# Design notebook: an antibody Fv against a cyanovirin-N domain protein

The surface covered by the binder is mostly polar. Strands and loops offer glycines, asparagines, glutamines, serines and threonines, with an arginine and a glutamate as the main charged features. The target is a cyanovirin-N domain-containing protein from Herpotrichiellaceae, and the binder is an antibody Fv with a heavy and a light variable domain. All structures here are models, and every change in binding was predicted, not measured.

Target sequence: MVRLRLTNNQTGHGVNAEIPLVNHQQPISQFYASSFDSSGKFMINAAELTADFQGVEVVVNAGGQSVTLTTNQNSKQFNGLVDAAHGSILARKA

Starting binder, heavy then light chain: VH: EVQLQQSGAELVRPGASVKLSCTTSGFTITDFVSHWVKQRPEQGLEWIGRLDPYDGDIKYDPKFQGKATITVDTSSNTAYLHLSSLTSEDTAVYYCDGVYWKTITYYWGPGTSVTVSS VL: DIVMTQSPSSLTVTTGEKVTMTCKSSQSYYNSGYQKNFITWYQQKPGQSPKLLIYWTSTRASGVPDRFTGSGSGTDFTLSISGVQAEDLAVYYCQNNYGERLTFGAGTKLELK

Predicted complex (target, then binder):
Amino acid sequence: MVRLRLTNNQTGHGVNAEIPLVNHQQPISQFYASSFDSSGKFMINAAELTADFQGVEVVVNAGGQSVTLTTNQNSKQFNGLVDAAHGSILARKA
Amino acid sequence: EVQLQQSGAELVRPGASVKLSCTTSGFTITDFVSHWVKQRPEQGLEWIGRLDPYDGDIKYDPKFQGKATITVDTSSNTAYLHLSSLTSEDTAVYYCDGVYWKTITYYWGPGTSVTVSS
Amino acid sequence: DIVMTQSPSSLTVTTGEKVTMTCKSSQSYYNSGYQKNFITWYQQKPGQSPKLLIYWTSTRASGVPDRFTGSGSGTDFTLSISGVQAEDLAVYYCQNNYGERLTFGAGTKLELK
Repeated sequence: MVRLRLTNNQTGHGVNAEIPLVNHQQPISQFYASSFDSSGKFMINAAELTADFQGVEVVVNAGGQSVTLTTNQNSKQFNGLVDAAHGSILARKA
Repeated sequence: EVQLQQSGAELVRPGASVKLSCTTSGFTITDFVSHWVKQRPEQGLEWIGRLDPYDGDIKYDPKFQGKATITVDTSSNTAYLHLSSLTSEDTAVYYCDGVYWKTITYYWGPGTSVTVSS
Repeated sequence: DIVMTQSPSSLTVTTGEKVTMTCKSSQSYYNSGYQKNFITWYQQKPGQSPKLLIYWTSTRASGVPDRFTGSGSGTDFTLSISGVQAEDLAVYYCQNNYGERLTFGAGTKLELK
């Protein structure tokens, strides 16, 4: 498990979820649906590894963009706000 | 009909501490991110930090590390800004800005005036 | 650190004029994995709390008249008011919505002749 926060920095709201290290894509909606807005969107611009990320690589795909987080690069931003409701996460031991 | 209420004006001496409050009505505070903003007399706005009560995540501007502490009491729908070791530079109006993340709506409080005077 | 530089510090105008004010971020480079800045504009009338005008650089908040237009990219952003009205007299602040620090510009004061 690795802990990943997906955040909208404009509002400051996000969800810090535990993600299994299963080395295949998993839907963002599996872990973050509780923070979808009233229109069913999950607008984010930031991803941060917050715990248990030693030797881990996480790829977050949202809004046609991709950010890669590692032990040494544990905080990344998307190009603007993206709707992540239909996005995916790949988390693995590196 | 969401409204933010802020605590009343404070007149305090240097070296004291003060705890400012911001209470929501109409919605549950966990749907709001509490931002705090400082405005010194005749000056601009300074972002202090924010707290997301949903998961407890907090961020501060480094200039306010050690000066400001943001907390929340979800049972009373109240966010707090604690300011320590007050100096004349802390004389300002302090706004809470509750950001309702479900519709991305900003609810600014009326501000609390803090005057630090010997 | 991101510094937001607003200019001019003040504008004096006649009602009906078009005005433009700018906000520039101090960011020097994009690294791989960093995103463009995007900003928020606030209006603060005398004796009042700030009010959200524009978020995402160009999206008007609910209830904001379409005479307010936000634009820009990279490090350079503008707020324009077409046909200034007396009720638009305020201080306008930009705010960086990039990263963990949401820094404000110093403000542009709009005054009536």

Residues are numbered sequentially along each chain. In the starting model, the heavy chain surrounded target Arg5 with Asp52, Asp55 and Asp57, while heavy Lys59 paired with target Glu48. Heavy Val33, Val99 and Trp101 lay against the Thr11 to His13 stretch or close by. The light chain covered target Asn9, Gln10 and the segment from Gln77 to Gly80. This starting binder was the first template, the design against which the next one was compared.

## Heavy D52E

This design carried one swap in CDR-H2, Asp52 to Glu. It was predicted to bind far more weakly, and the template stayed as it was. In the template, Asp52 formed a salt bridge with target Arg5, hydrogen-bonded to His13 and to the backbone of Gly14, and lay against His13. The model of the variant did not settle on a reliable placement, so its contacts cannot be read. Glu keeps the charge but is longer, and the extra length probably did not suit so closely shared a site.

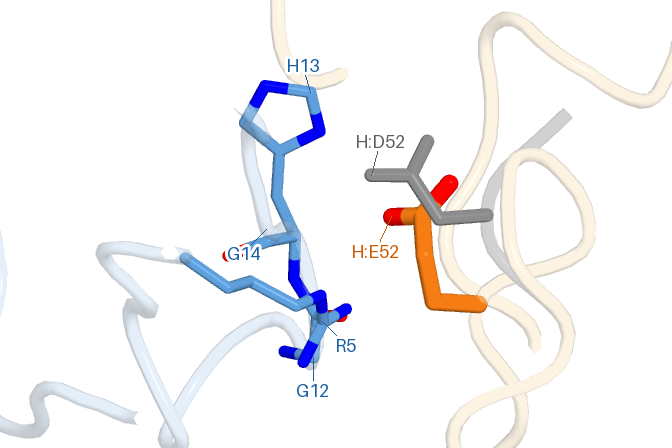
Close-up of heavy D52E, with the old side chain in gray, the new one in orange and target residues Arg5, Gly12, His13 and Gly14 in blue. In every panel, a dashed line is a polar contact in that particular model; only those that persist from model to model count as bonds in the text.

## Heavy D52K and Y54R, light G33P and L102A

Four swaps were made together: D52K and Y54R in CDR-H2, G33P in CDR-L1 and L102A in CDR-L3. The design heavily underperformed the template in silico and was set aside. Heavy Tyr54 had rested on target His13 and hydrogen-bonded to Ser34, while the two light residues made only slight contacts. No dependable pose emerged for the variant. Placing Lys where Asp had faced Arg5 probably set two positive charges against each other, but the group does not show how much each swap cost.

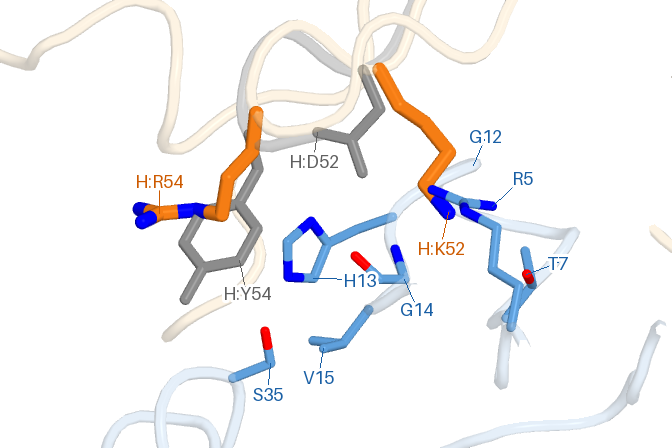
Close-up of heavy D52K and Y54R, laid onto the earlier design's pose, with target residues including Arg5, His13 and Ser35.

## Light F38N

The single swap here replaced Phe38 of CDR-L1 with Asn. Predicted binding was improved, and F38N was carried forward into the template. Phe38 had lain against target Asn45 and Gly80; Asn38 kept only a light touch on Gly80. Elsewhere, heavy Trp101 gained contact with target Thr11, while heavy Ile104 lost its own contact there. A side chain with a polar group may simply suit this polar edge better than the bare ring of Phe.

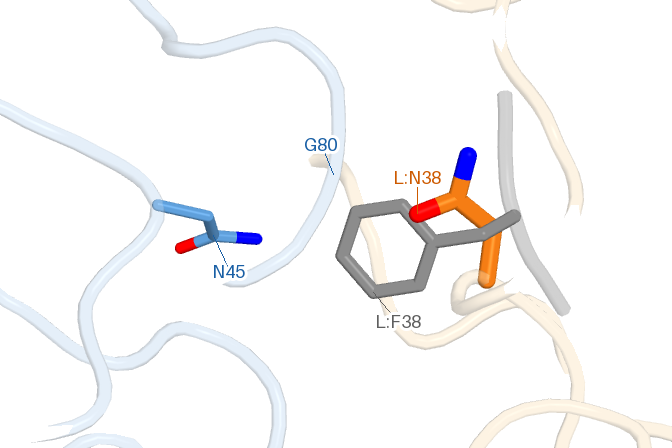
Close-up of light F38N, with target residues Asn45 and Gly80.

## Heavy D52L, D57S and W101F, light Y34E

This design combined D52L and D57S in CDR-H2, W101F in CDR-H3 and Y34E in CDR-L1. It was predicted to bind far more weakly, so none of the four was kept. In the template, heavy Asp52 and Asp57 both paired with target Arg5, heavy Trp101 covered Thr11, His13 and Ser35 and hydrogen-bonded to His13, and light Tyr34 lay against Asn79. The variant's placement was unreliable. Removing two negative charges from around Arg5 is a likely part of the loss, though the swaps cannot be separated.

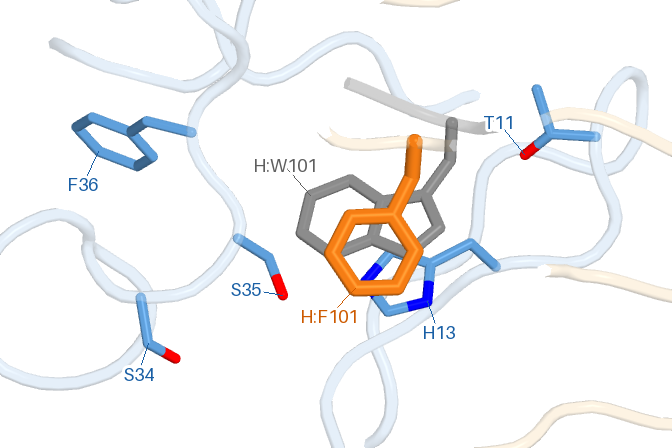
Close-up of heavy W101F, laid onto the earlier design's pose, with target residues including Thr11, His13 and Ser35.

## Heavy R50K

At CDR-H2 position 50, Arg became Lys. Predicted binding was essentially unchanged, and the template kept Arg. Both side chains sat near the like-charged target Arg5 and against Gly12, and Lys50 added a hydrogen bond to the backbone of Gly12. Other contacts were traded: heavy Tyr54 reached Val15, but the salt bridge between heavy Asp52 and Arg5 was absent from this model. Keeping the same charge in a similar place probably explains the small effect.

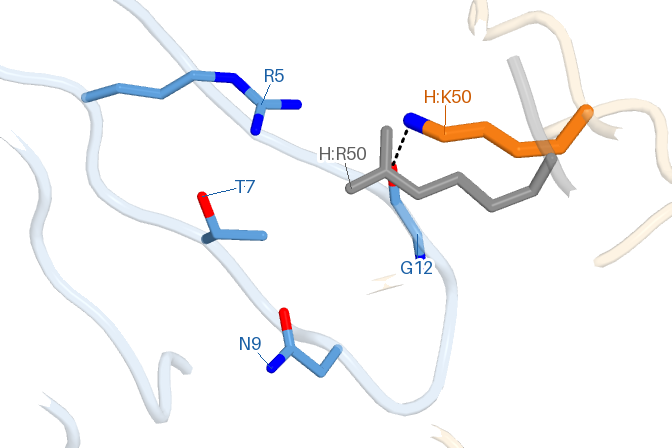
Close-up of heavy R50K, with target residues Arg5, Thr7, Asn9 and Gly12.

## Heavy V33L

The swap was Val33 to Leu in CDR-H1. The variant fell far behind the template in silico and was dropped. Val33 had nestled against target Thr11, Gly12 and His13. The model for Leu33 gave no trustworthy arrangement. Both residues are hydrophobic, so the larger size of Leu is the more likely problem: there may be little spare room beside this part of the target.

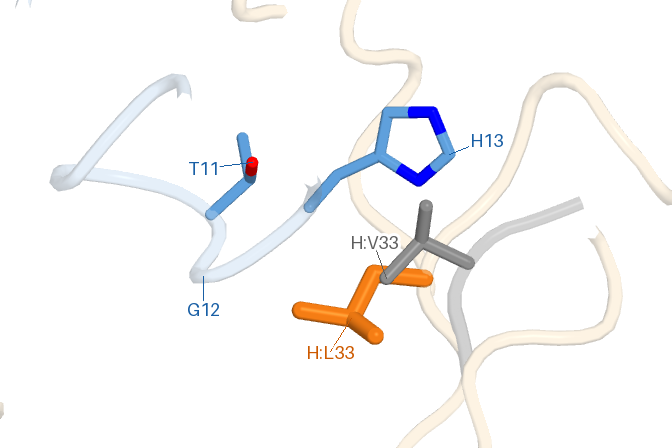
Close-up of heavy V33L, with target residues Thr11, Gly12 and His13.

## Light Y55S

Tyr55, a framework residue of the light chain, was replaced by Ser. The design was predicted to bind much more weakly, and Tyr55 remained in the template. It had made only a glancing contact with target Gln10, too little to account for so large a drop, and the variant's pose was too uncertain to help. Trading a large aromatic residue for a small one may have disturbed the binder's own structure, but that is a guess.

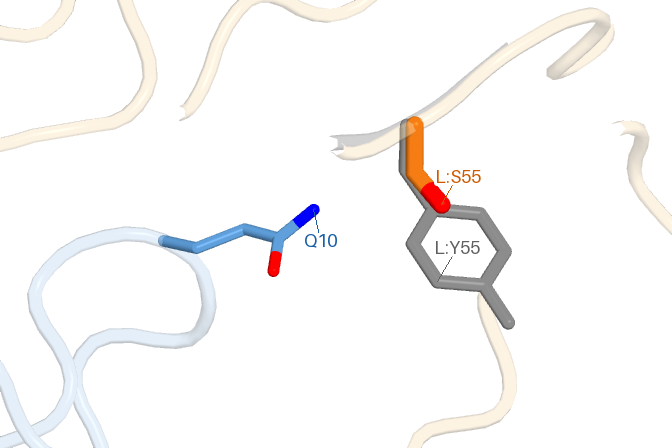
Close-up of light Y55S, laid onto the earlier design's pose, with target residue Gln10.

## Heavy D57F, light S32R and N38Y

Three swaps came together: D57F in CDR-H2, and S32R and N38Y in CDR-L1. Predicted binding was reduced, and the template did not change. Heavy Asp57 had paired with target Arg5 while sitting near the like-charged Glu48; Phe57 still lay against Arg5 but without the salt bridge. Light Arg32 found no lasting partner, and light Tyr38 moved onto Met43 and Leu81. New contacts from heavy Arg50 to Asn9 did not prevent the decline, and the contacts do not show which swap was responsible.

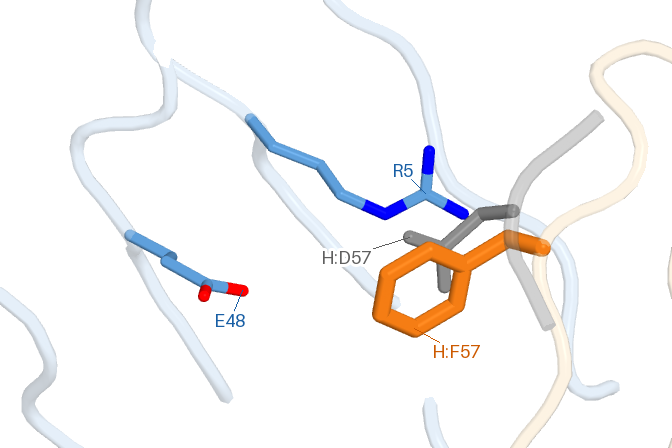
Close-up of heavy D57F, with target residues Arg5 and Glu48.

## Heavy V33I, light Y55F and Y98I

This design joined V33I in CDR-H1 to Y55F in the light framework and Y98I in CDR-L3. It underperformed by a wide margin in silico, and the template stood. In the template, light Tyr98 made backbone hydrogen bonds to target Asn9 and Asn45, used its side chain to reach the backbone of Phe78, and lay against Gly80. The variant had no well-defined pose. Ile33, like Leu33, is bulkier than Val, which may have contributed, but the two light swaps are tangled up with it.

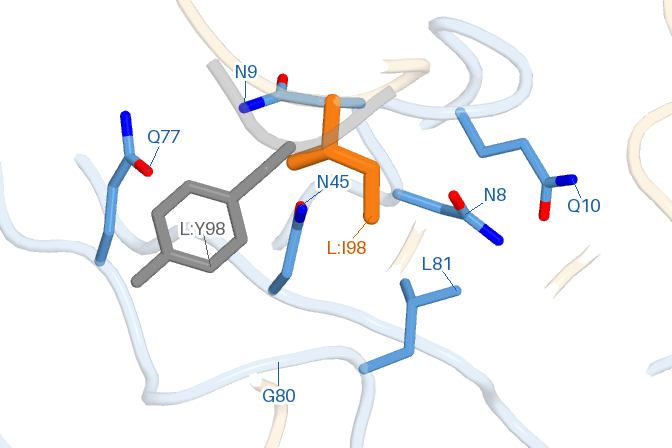
Close-up of light Y98I, laid onto the earlier design's pose, with target residues including Asn9, Asn45, Gln77 and Gly80.

## Light N31R

One CDR-L1 residue, Asn31, was changed to Arg. The design was predicted to bind more weakly, and Asn31 was retained. Asn31 had no lasting contact with the target, and Arg31 gained only a brush with Asn79. Meanwhile, a backbone hydrogen bond between light Asn97 and target Gln10 disappeared. The long, charged side chain probably gained little from a neutral neighbor.

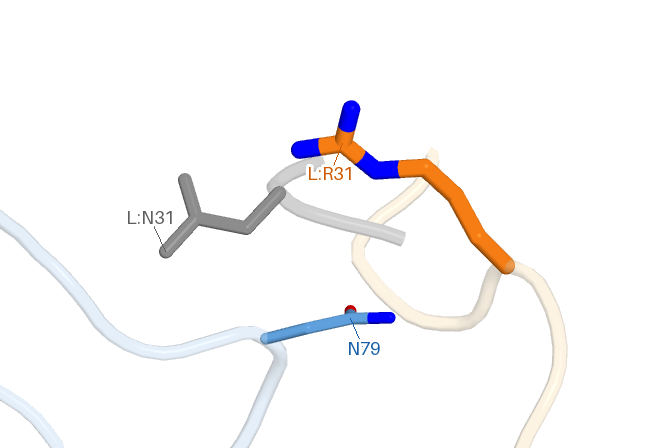
Close-up of light N31R, with the old binder laid onto the new pose and target residue Asn79.

## Heavy V99N

In CDR-H3, Val99 gave way to Asn. Predicted binding was greatly reduced, and the template held on to Val99. That residue had rested against target Thr11. The variant did not yield a dependable pose, so its replacement contacts are unknown. Asn is close to Val in size but polar, which suggests that this position needs a hydrophobic side chain.

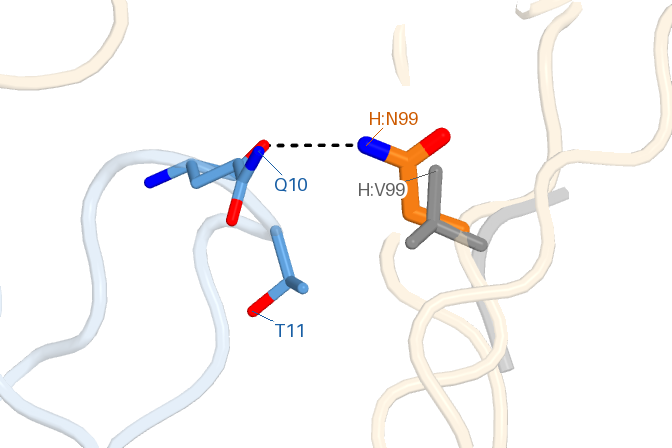
Close-up of heavy V99N, with target residues Gln10 and Thr11.

## Light Y34F, Q35E, N38Y and Y98N

Four light-chain swaps were made at once: Y34F, Q35E and N38Y in CDR-L1, and Y98N in CDR-L3. The design outperformed the template in silico, and all four were carried forward. The binder shifted on the target. Phe34 lay against Gln77 instead of Asn79, Glu35 touched Gln77 lightly, and the side chain of Tyr38 hydrogen-bonded to the backbone of Gly80. Asn98 kept only a slight contact, giving up the several bonds of Tyr98. Heavy Asp55 also gained a hydrogen bond to Asn16. With gains and losses on both sides, the contacts do not explain the improvement or single out one swap.

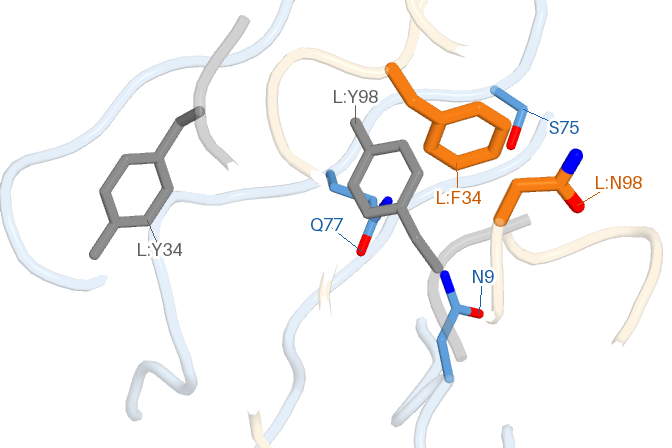
Close-up of light Y98N and Y34F, with the old binder laid onto the new pose and target residues Asn9, Ser75 and Gln77.

## Heavy D52L, D55Y, W101F and I104Y

All four swaps were in the heavy chain: D52L and D55Y in CDR-H2, W101F and I104Y in CDR-H3. The design was predicted to bind far more weakly, and the template was left alone. Asp52 and Asp55 had each formed a salt bridge with target Arg5, while Trp101 lay against Thr11 and His13, and Ile104 against Thr11. The variant could not be placed reliably. Losing two acidic partners for Arg5 probably hurt, although the CDR-H3 swaps may have hurt as well.

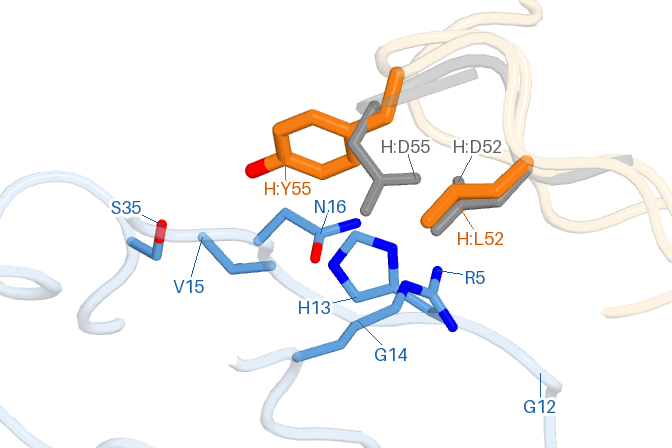
Close-up of heavy D55Y and D52L, laid onto the earlier design's pose, with target residues including Arg5, His13, Gly14 and Asn16.

## Heavy P53A, D57F and V99I

This design grouped P53A and D57F in CDR-H2 with V99I in CDR-H3. It was predicted to bind more tightly, and the three swaps joined the template. Residue 53 had no lasting target contact before or after. Phe57 gave up the salt bridge of Asp57 but lay against both Arg5 and Thr50, and Ile99 kept Val99's place against Thr11. Asp52 and Asp55 still paired with Arg5, which may be why losing the third acid was tolerable. The share owed to each swap remains unknown.

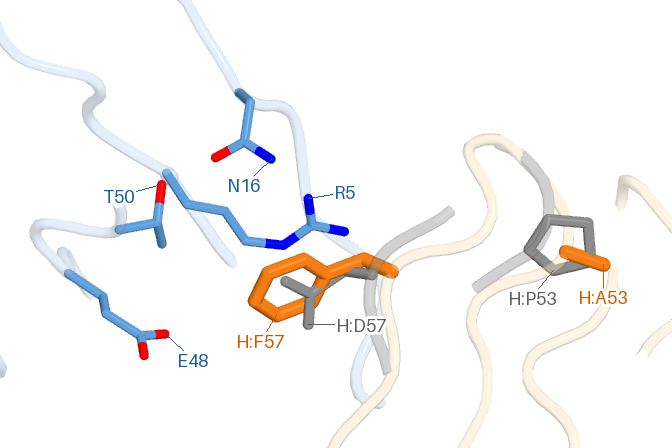
Close-up of heavy D57F and P53A, with target residues Arg5, Asn16, Glu48 and Thr50.

## Light S32R

Ser32 of CDR-L1 was changed to Arg, this time alone. Predicted binding was about the same, so the template kept Ser32. Ser had made no lasting contact with the target; Arg reached Ser75 and Lys76, but only lightly. Light Tyr38 also settled against Gly80. Such slight contact probably explains why the longer, charged side chain made so little difference.

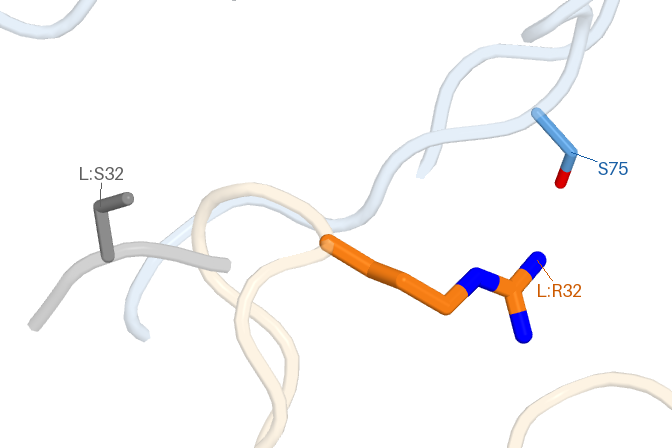
Close-up of light S32R, with the old binder laid onto the new pose and target residue Ser75.

## Heavy Y100N, light Y30L and S32R

Here S32R returned with another CDR-L1 swap, Y30L, and with Y100N in CDR-H3. Predicted binding was improved, and all three became part of the template. Heavy residue 100 and light residue 30 lacked lasting target contacts both before and after. Arg32 now lay against target Ser75 and Gln77 and shared a backbone hydrogen bond with Gln77, while light Phe34 gained contact with Phe78 and Asn79. Some heavy-chain contacts with Thr11 and Gly12 were lost. As S32R alone had changed little, the gain probably depended on the other swaps or on the combination.

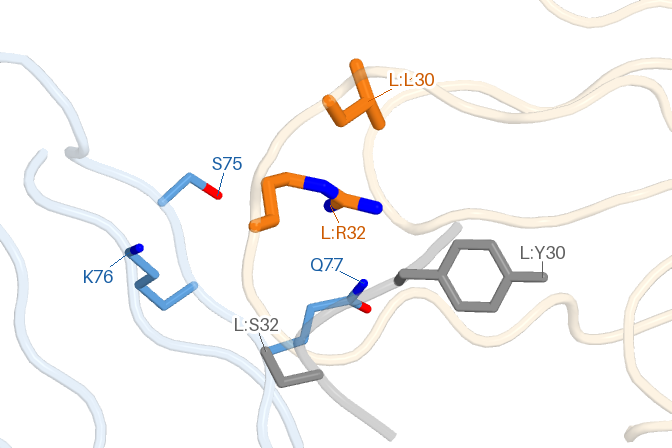
Close-up of light S32R and Y30L, with the old binder laid onto the new pose and target residues Ser75, Lys76 and Gln77.

## Heavy D55E and I104V, light N97Y and N98L

The swaps were D55E in CDR-H2, I104V in CDR-H3, and N97Y and N98L in CDR-L3. The design fell far below the template in silico, and none was adopted. Glu55 kept the salt bridge with target Arg5 and even added contacts with Val15 and Asn16. Yet the pose shifted, and the salt bridges from heavy Asp52 to Arg5 and from heavy Lys59 to Glu48 were lost. Light Tyr97 lay against Gln10 in place of Asn97's hydrogen bond to the backbone of Asn9. Losing two charge pairs probably outweighed the local gains, but no single swap can be blamed.

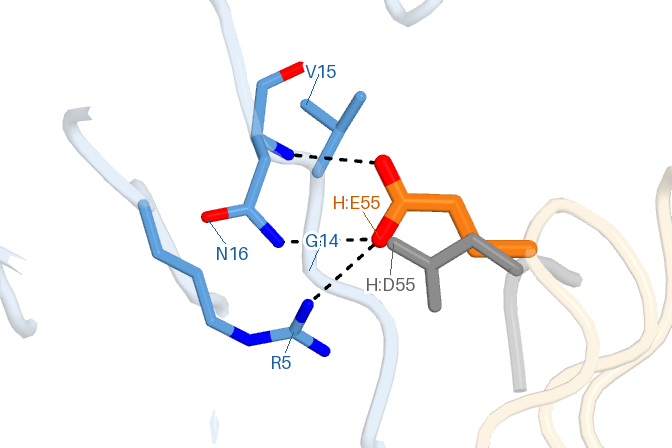
Close-up of heavy D55E, with target residues Arg5, Gly14, Val15 and Asn16.

## Heavy S34A

Ser34 in CDR-H1 was replaced by Ala. Predicted binding was practically unchanged, and the template kept Ser34. Neither residue had a lasting contact with the target. The only recorded gain was elsewhere, a hydrogen bond between light Arg32 and target Ser75. A small change away from the interface would be expected to matter little.

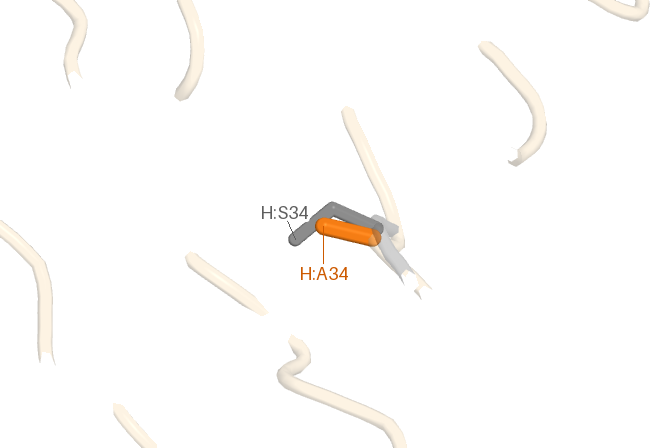
Close-up of heavy S34A, where no target residue is close enough to be drawn.

## The best design

The overall best was the template that emerged from heavy Y100N with light Y30L and S32R. It was predicted to bind far more tightly than the starting binder. Relative to that start, it carried heavy P53A, D57F, V99I and Y100N, and light Y30L, S32R, Y34F, Q35E, F38Y and Y98N.

Final binder, heavy then light chain: VH: EVQLQQSGAELVRPGASVKLSCTTSGFTITDFVSHWVKQRPEQGLEWIGRLDAYDGFIKYDPKFQGKATITVDTSSNTAYLHLSSLTSEDTAVYYCDGINWKTITYYWGPGTSVTVSS VL: DIVMTQSPSSLTVTTGEKVTMTCKSSQSYLNRGFEKNYITWYQQKPGQSPKLLIYWTSTRASGVPDRFTGSGSGTDFTLSISGVQAEDLAVYYCQNNNGERLTFGAGTKLELK

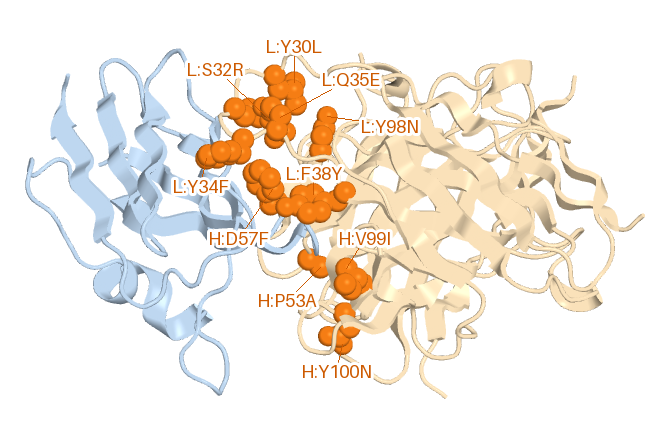
The whole final complex, with the target in pale blue, the binder in pale orange and the side chains that differ from the start as orange spheres.

## What this target wants from a binder

The predictions favor acidic side chains around target Arg5. Heavy Asp52 is the clearest case: even Glu, tested alone, was predicted to be far worse, and Lys and Leu appeared only in groups that failed badly. Heavy Asp55 also pairs with Arg5, but its replacements were never tested alone. Heavy position 57 is more flexible, since Phe appeared in both a weaker and a stronger group.

Beside target Thr11, Gly12 and His13, the predictions favor a compact hydrophobic residue at heavy 33. Val was best there; Leu alone was much worse, and Ile fell within a failing group. Heavy 99 also wants a hydrophobic side chain: Asn alone was far worse, while Ile was part of an improved group. Keeping heavy Trp101 is prudent, though Phe was tried only in company.

On the light chain, the polar edge near Gly80 favored Asn over Phe at position 38, and Tyr later served well in one group but not in another. Arg32 is useful in the final combination, yet neutral when introduced alone, and Arg31 was unfavorable. Light Tyr55 is best left in place, despite its slight target contact.

The main things to avoid are a positive charge in place of heavy Asp52, extra bulk at heavy 33 and a polar residue at heavy 99. Contacts alone are an imperfect guide: several designs gained them and were still predicted to bind more weakly.